Student: The target is holo-[acyl-carrier-protein] synthase from Leifsonia xyli subsp. xyli.

Target sequence: MIAGIGVDVVDLARFGRSLARTPALRDRLFTEAERGLPVHSLAARFAAKEALIKALGGSEGVRWHDLEIVSDEERNPAFVLRNVVERQALERGIAHIHVSMSHDAGIATAFVVLERDS

Starting binder sequence: QNLDEYEGKYAAQKFLMVIEYLQDRMEEYRKEHGLTEEEARPLLNKLVDKAVKFHEEHPKGNMLKKFLN

Structure prediction before any mutation:
Amino acid sequence: MIAGIGVDVVDLARFGRSLARTPALRDRLFTEAERGLPVHSLAARFAAKEALIKALGGSEGVRWHDLEIVSDEERNPAFVLRNVVERQALERGIAHIHVSMSHDAGIATAFVVLERDS
Amino acid sequence: QNLDEYEGKYAAQKFLMVIEYLQDRMEEYRKEHGLTEEEARPLLNKLVDKAVKFHEEHPKGNMLKKFLN
Repeated sequence: MIAGIGVDVVDLARFGRSLARTPALRDRLFTEAERGLPVHSLAARFAAKEALIKALGGSEGVRWHDLEIVSDEERNPAFVLRNVVERQALERGIAHIHVSMSHDAGIATAFVVLERDS
Repeated sequence: QNLDEYEGKYAAQKFLMVIEYLQDRMEEYRKEHGLTEEEARPLLNKLVDKAVKFHEEHPKGNMLKKFLN
């Protein structure tokens, strides 16, 4: 059963300029495992983190480092949730989190679908 | 200025607009007070850190104008 859906977008040029002007922003928004990625990949991940928060209904107290996106060997993205956001997902009975990311035409886009088993 | 136009639609974009605003205001402050980029960097980093924490606490972005006050 679908328990939530979220979508968000990021302007790639604006995002790249913001990171260049304030390199510390990269460290604040992304985990150590994520930080080495190209700017377009980071933009897509930021959009995905925002989309997840929308799908959860705008959860407060969620920290950016608690929302990590990893890639498997097939390059499929997946969330690893920690701490407050992990507990919130468990409390809602979220069994699966689906994420799709794309960048094209100067925009990064991400869609998130939350699924309960029942 | 354009924050009201994006209210409720693209939280990521609203946040980035706030960051850009702070970066621009810090550059103005830096020039007015004769600071180097190195001297201004910790000040900007502090403002950006506060904006990130505020966004974590108010993720829908509707409260961003209050942060700037």

All structures here are computer models, and the effects on binding are predicted from them rather than measured.

What happens when binder Ile19 changes to Met?

Tutor: The mutant is less likely to bind, by the model. Ile19, in the binder's second helix, only grazes target Ser18 and Leu25, while Met rests more fully against Leu25. The contacts don't explain the decline, though a more flexible side chain may cost more to hold in place. Ile19 stays.

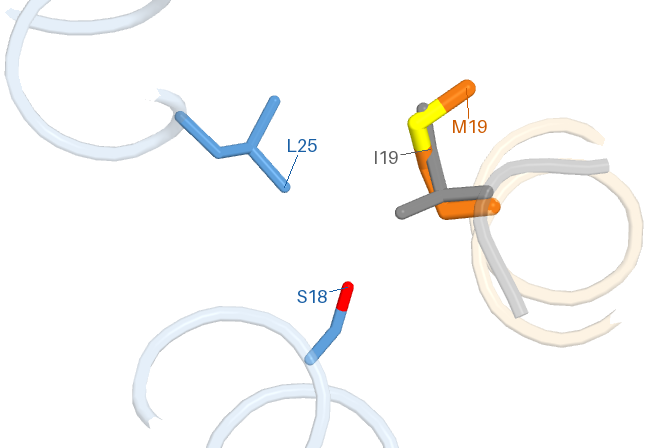
Ile19 to Met beside target Ser18 and Leu25, with the old side chain gray, the new one orange and target residues blue. In every panel, a dashed line is a polar contact in that particular model; the text counts only contacts that most of the models share.

Student: What about binder Phe15 to Leu with Asp49 to Ala?

Tutor: The model makes binding less likely. Binder Phe15, in helix 2, lies against a hydrophobic patch of target Leu25, Leu29 and Phe46. The smaller Leu meets target Phe46 and Trp64 but leaves both leucines. In helix 3, Ala49 still touches target Arg28 but cannot form Asp's salt bridge. Either loss could matter, and neither substitution is kept.

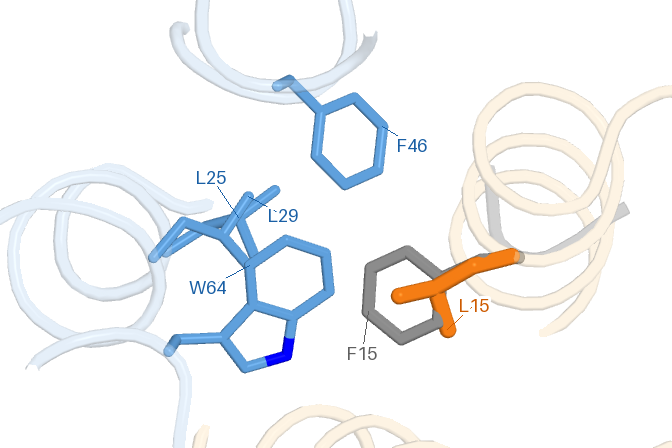
Binder Phe15 to Leu, with target Leu25, Leu29, Phe46 and Trp64.

Student: And Leu44 to Ile with Glu56 to Gln, both in the binder's third helix?

Tutor: This pair is also predicted to be less likely to bind than the start. Ile44 sits against target Thr22, which Leu only brushed. Gln56 remains beside target Arg63 and Trp64 but loses Glu's hydrogen bond to the Trp64 backbone, and binder Phe15 slips away from target Leu25 and Leu29. Those losses plausibly outweigh the added packing.

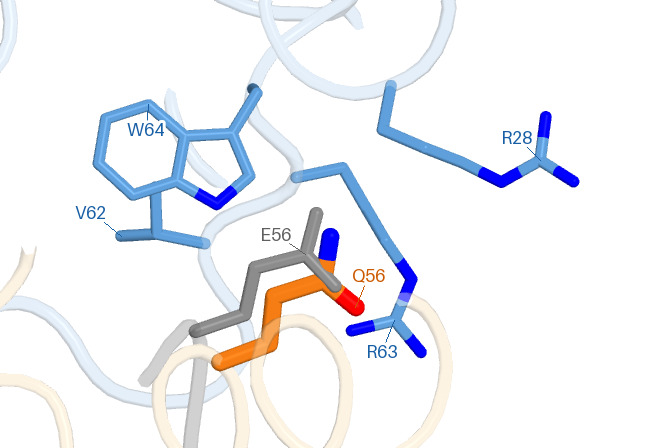
Glu56 to Gln among target Arg28, Val62, Arg63 and Trp64.

Student: How does the binder fare with Leu16 to Lys and Gln23 to His?

Tutor: It is far less likely to bind, according to the model, which cannot place it reliably. In the start, Leu16 nestles against target Arg14, Phe15 and Phe46, while Gln23, further along helix 2, hydrogen bonds to target Thr22 and the Ser18 backbone. Burying Lys near an arginine could be costly, and His may not reproduce those bonds, but the effects can't be separated.

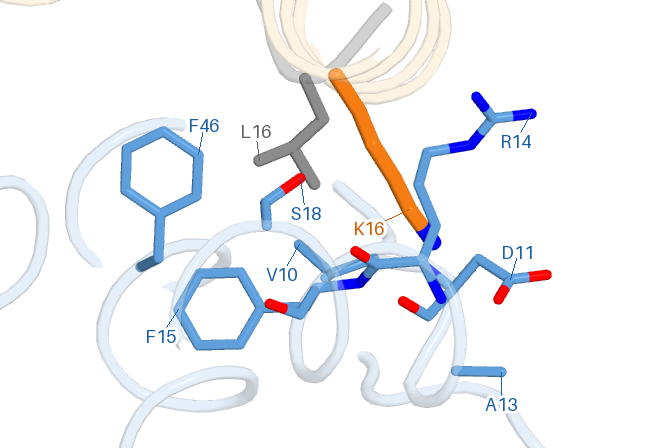
Leu16 to Lys laid onto the earlier design's pose, near target Arg14, Phe15 and Phe46.

Student: What comes of binder Ala12 to Ile plus Glu56 to Tyr?

Tutor: Binding becomes far less likely in the model, again without a trustworthy pose. Ala12, in helix 2, fits against target Phe46 and Glu50, where a branched side chain may lack room. Tyr56 would put a bulky ring where Glu bonds to the backbone of target Trp64. Either could be responsible.

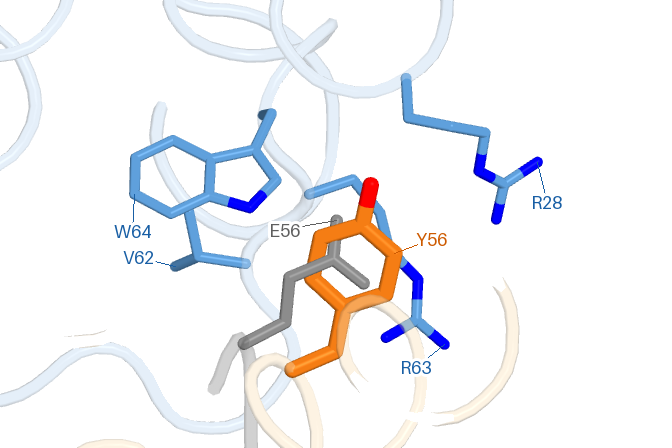
Glu56 to Tyr, with target Arg28, Val62, Arg63 and Trp64.

Student: Suppose the binder takes Val52 to Asp and Glu57 to Lys.

Tutor: By the model, it is less likely to bind. In helix 3, Val52 leans on target Arg28; Asp adds a salt bridge there and a hydrogen bond to target Trp64. Lys57 gives up a faint contact with target Glu60. Elsewhere, binder Tyr10 loses target Val9, and binder Ala12 loses target Phe46 and Glu50, so the new polar bonds may come at the expense of the overall fit.

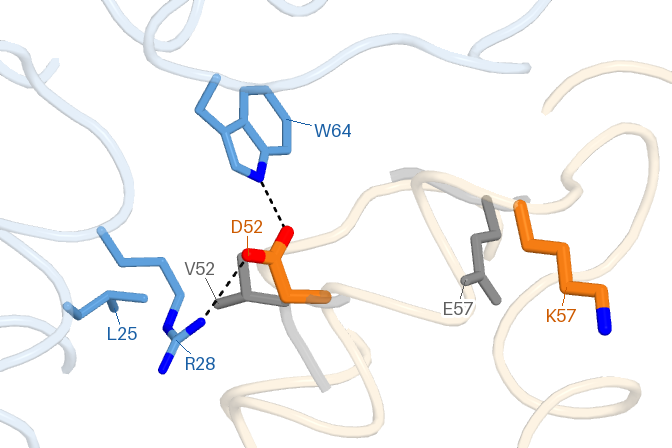
Val52 to Asp and Glu57 to Lys, with target Leu25, Arg28 and Trp64.

Student: What about binder Gln13 to Asp with Lys60 to Tyr?

Tutor: That mutant is predicted to be far less likely to bind, so the start remains the best design so far. Asp13, in helix 2, keeps Gln's hydrogen bond to the backbone of target Asp11 and adds a salt bridge to target Arg14. In the loop after helix 3, Lys60 touched target Gly58; Tyr bonds to that backbone and also reaches target Lys54 and Gly57. These apparent gains leave the large drop unexplained.

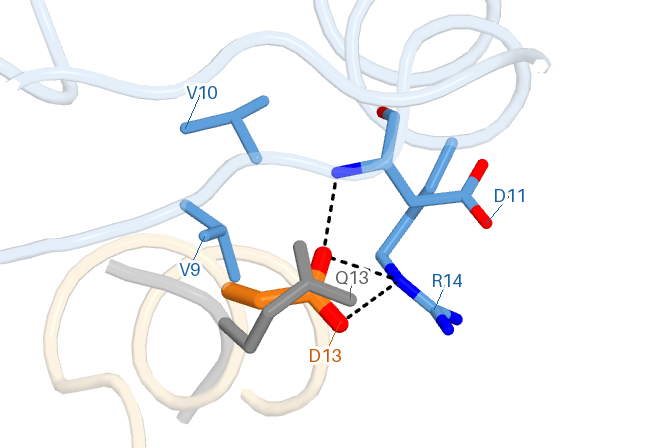
Gln13 to Asp beside target Val9, Val10, Asp11 and Arg14.

Student: And Gln13 to Glu with Lys60 to Gln, at the same positions?

Tutor: This one is more likely to bind, by the model, and becomes the best design so far. Glu13 retains the bond to target Asp11's backbone, lies against target Val10 and pairs with target Arg14, though it also approaches Asp11's negative charge. Gln60 only skims target Gly58. Glu's extra reach may suit the salt bridge better than Asp's, but position 60 differs too, so the credit belongs to the pair.

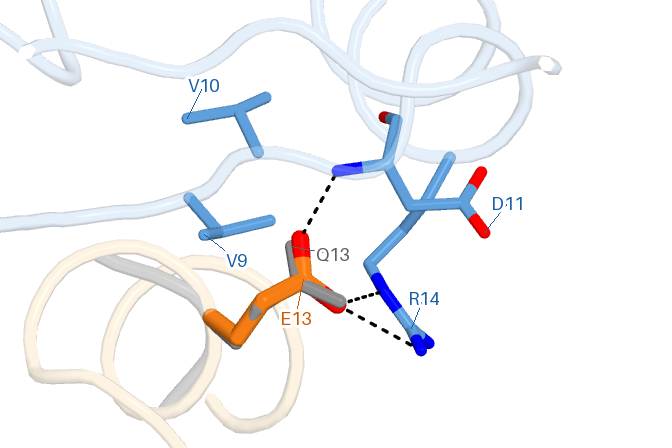
Gln13 to Glu beside target Val9, Val10, Asp11 and Arg14.

Student: What does binder Tyr6 to Asp do?

Tutor: It leaves the design less likely to bind in the prediction, so Tyr stays. Neither residue at this helix 1 position makes lasting contact with the target, and the interface offers no clear explanation. Asp may support the binder's own helix less well.

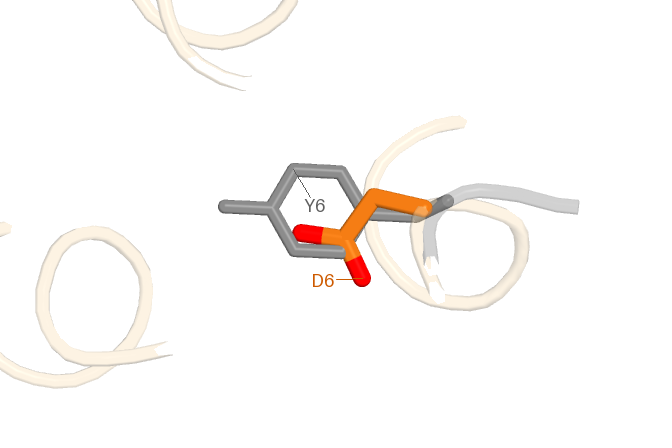
Tyr6 to Asp, with no target residue near enough to draw.

Student: How about binder Glu57 to Asp?

Tutor: The model finds it about as likely to bind as the best design so far. Asp trades a glancing contact with target Glu60 for a salt bridge with target Arg63. Such a bridge may add little when water competes for both charges. Glu57 is retained.

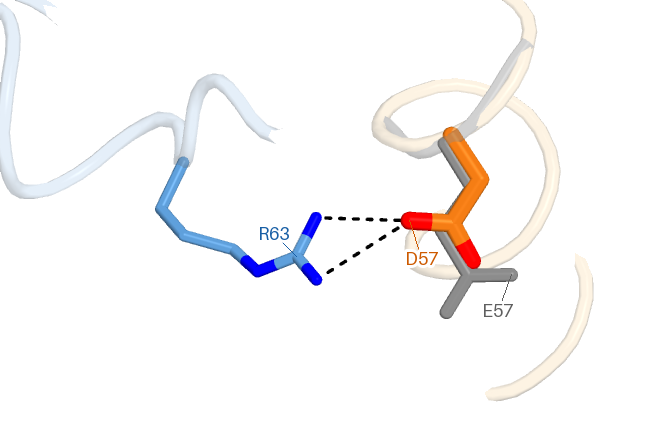
Glu57 to Asp next to target Arg63.

Student: And binder Tyr10 to Ser?

Tutor: Binding is more likely, by the model, and Ser10 is carried forward. From the loop before helix 2, Tyr lay across Val7, Asp8 and Val9 of a target strand. Ser still touches Val9 and now hydrogen bonds to its backbone and to Asp8. This substitution comes alone, so the gain is its own; a short hydroxyl side chain seems to match the strand's polar groups better than a large ring.

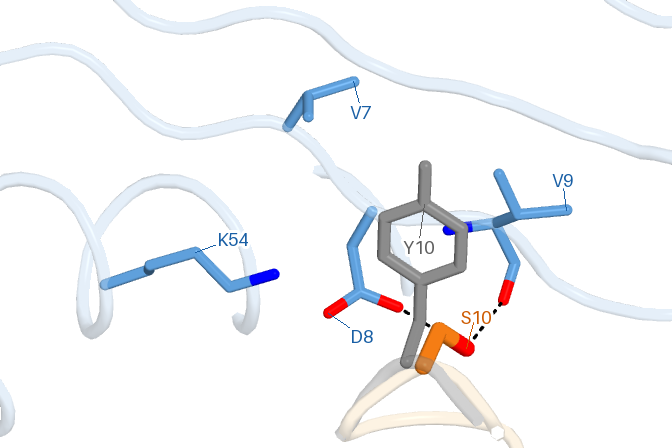
Tyr10 to Ser, with target Val7, Asp8, Val9 and Lys54.

Student: What follows from binder Ile19 to Asn with Glu57 to Gln?

Tutor: The mutant comes out far less likely to bind in the model and is dropped. Like Ile, Asn19 lightly touches target Ser18 and Leu25, and it also grazes Thr22. Gln57 has no stable partner, and binder Gln23 loses a backbone hydrogen bond with target Arg21. Asn is polar and a poor helix former, so it may unsettle helix 2, though its effect isn't isolated.

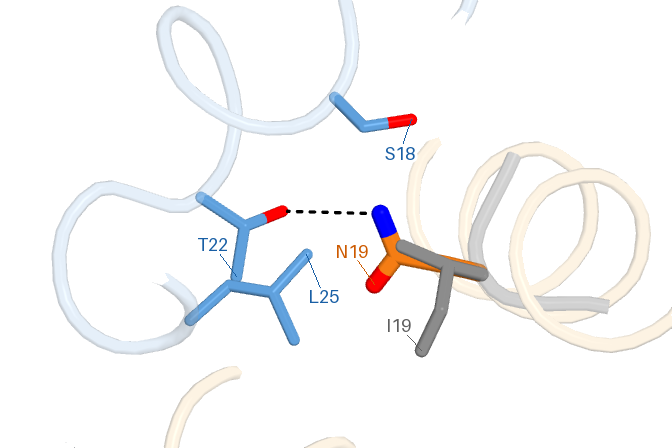
Ile19 to Asn near target Ser18, Thr22 and Leu25.

Student: What if binder Ala12 to Ile is paired with Pro59 to Asp?

Tutor: The model rates that far less likely to bind. Ile12 keeps target Phe46 and Glu50 and presses against target Asp8 and Val10, but Ala's backbone hydrogen bond to Asp8 disappears, as do binder Ser10's bonds to the strand. Asp59 abandons Pro's loop contacts with target Ile53 and Gly58. Both Ile12 mutants fare badly, suggesting crowding, although each carries another substitution.

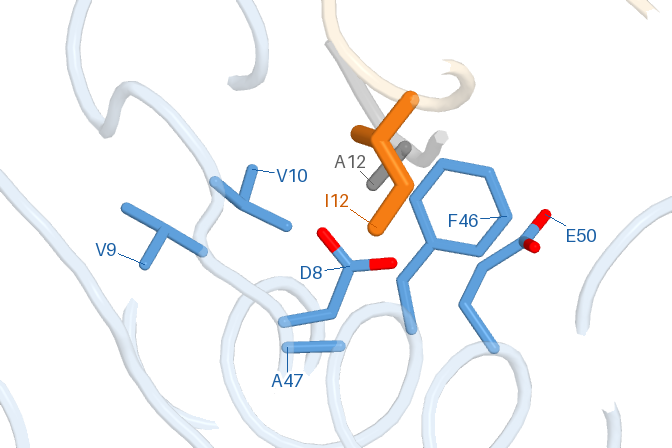
Ala12 to Ile among target Asp8, Val10, Phe46 and Glu50.

Student: How do binder Glu13 to Asp and Glu56 to Leu turn out?

Tutor: Together they make predicted binding less likely, so both glutamates stay. Asp13 preserves the contacts with target Val10, Asp11 and Arg14. Leu56 still lies against target Arg63 and Trp64 and gains a backbone bond to target Ser59, but loses the bond to Trp64's backbone. Binder Val52 and Pro59 also lose some packing. As with Gln56, the missing Trp64 bond is a possible cause.

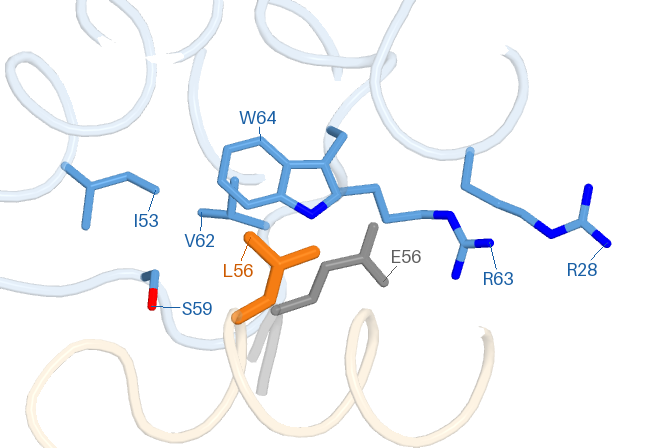
Glu56 to Leu, with target Ser59, Arg63 and Trp64.

Student: And binder Ala12 to Asp on its own?

Tutor: It is far less likely to bind, by the model, and no dependable pose emerges. Ala12 sits against target Phe46 and Glu50, with its backbone bonded to target Asp8. Asp would bring extra bulk and a negative charge close to those acidic residues, which probably repel it. Ala stays.

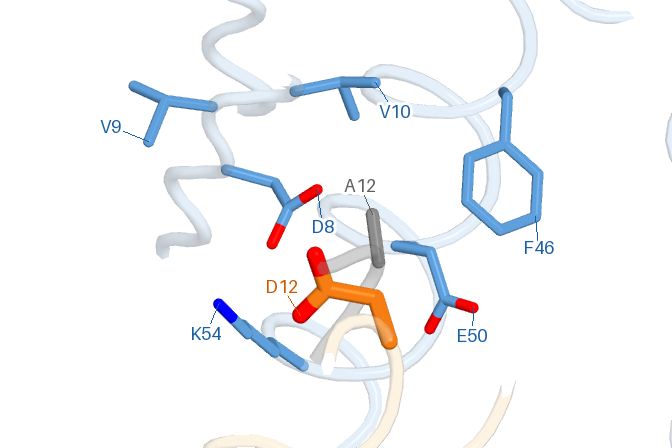
Ala12 to Asp among target Asp8, Phe46, Glu50 and Lys54.

Student: What about binder Met17 to Val with Gln60 to Lys?

Tutor: The prediction is that this mutant is more likely to bind, making it the best design so far. Val17, in helix 2, only brushes target Arg14, where Met rested against it. Lys60, the starting residue, replaces Gln's faint contacts with a hydrogen bond to the backbone of target Gly57 and packing against Gly58. That firmer hold may help, but Val's share is unknown.

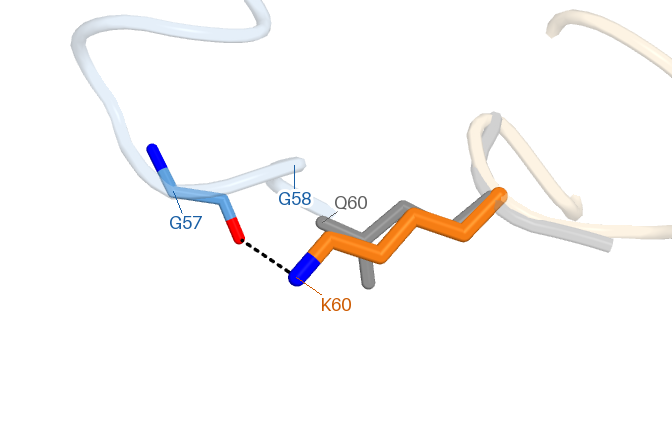
Gln60 to Lys beside target Gly57 and Gly58.

Student: And binder Asp49 to Glu with Pro59 to Ala?

Tutor: In the model, that pair is far less likely to bind. Glu49 keeps the salt bridge with target Arg28, while Ala59 scarcely reaches target Ile53 and Gly58, where Pro fitted closely. Binder Glu56 also switches its salt bridge from target Arg63 to Arg28. Losing Pro's packing and rigidity could be the cost, as could the rearranged charges. Neither substitution is kept.

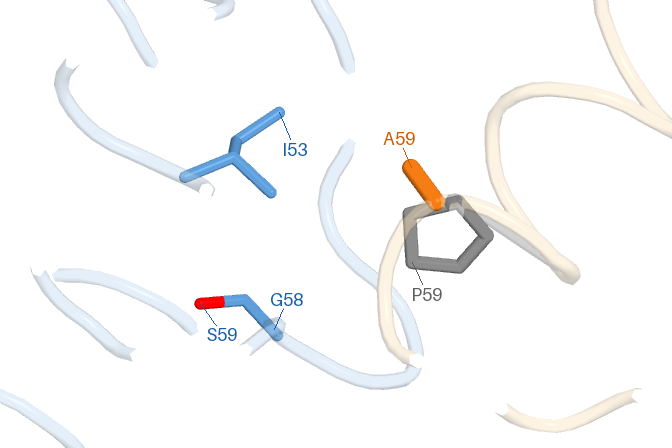
Pro59 to Ala near target Ile53, Gly58 and Ser59.

Student: What happens with binder Leu16 to Gln and Gln23 to Leu?

Tutor: Binding is far less likely by the model, which settles on no convincing arrangement. Gln16 would put a polar amide where Leu meets target Phe15 and Phe46, and Leu23's side chain cannot hydrogen bond to target Ser18 or Thr22. Both mutants at these positions fall sharply, but neither shows which position matters more.

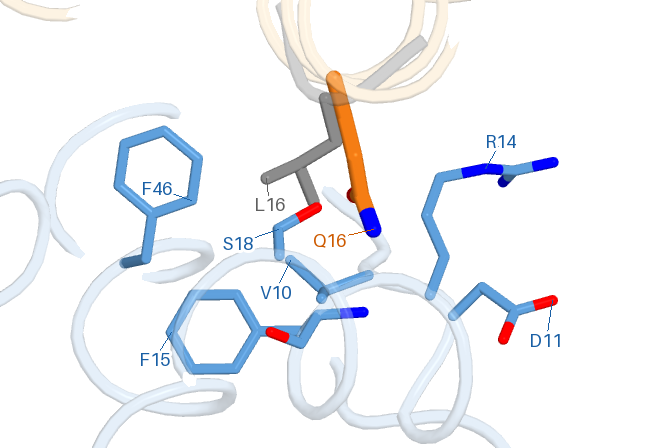
Leu16 to Gln laid onto the earlier design's pose, near target Arg14, Phe15 and Phe46.

Student: Which design comes out best overall?

Tutor: The binder with Tyr10 to Ser, Gln13 to Glu and Met17 to Val, and with position 60 back at Lys. By the model, it is far more likely to bind than the start, and its interface is predicted with confidence.

Its sequence is: QNLDEYEGKSAAEKFLVVIEYLQDRMEEYRKEHGLTEEEARPLLNKLVDKAVKFHEEHPKGNMLKKFLN

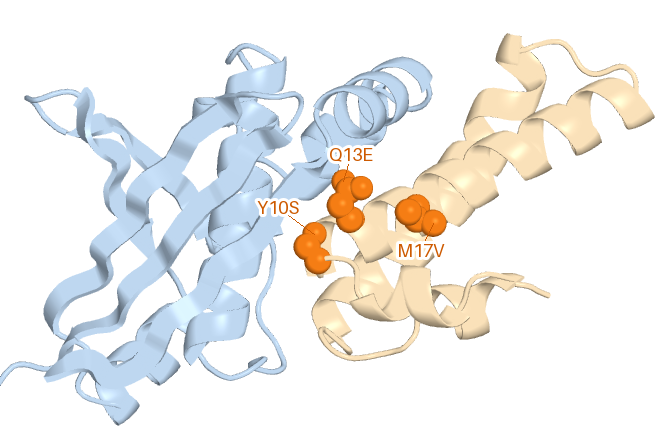
The whole final complex, with the target pale blue, the binder pale orange and side chains that differ from the start as orange spheres.

Student: So what does this target want from a binder?

Tutor: The predictions favor a hydrophobic center, with binder Phe15 against target Leu25, Leu29 and Phe46, binder Leu16 against target Phe15 and Phe46, and Ile at nearby position 19. Along the target strand from Asp8 to Asp11, they favor a small hydrogen-bonding Ser10, a compact Ala12 and a Glu13 that reaches target Arg14.

Around that center, the favored design meets target Arg14 and Arg17 with Glu20, target Arg21 with Asp24, target Arg28 with Asp49 and target Arg63 with Glu56. Binder Gln23, Glu56 and Lys60 hydrogen bond to the target's backbone, while binder Val52 and Pro59 supply nonpolar packing.

The predictions argue against charge or bulk at binder position 12, polar residues at 16 and 19, and replacing Glu56 or Pro59, though much of that evidence comes from paired substitutions. They also favor keeping binder Tyr6, despite its lack of a target partner. An added contact is not enough to make predicted binding more likely, especially when existing ones are lost.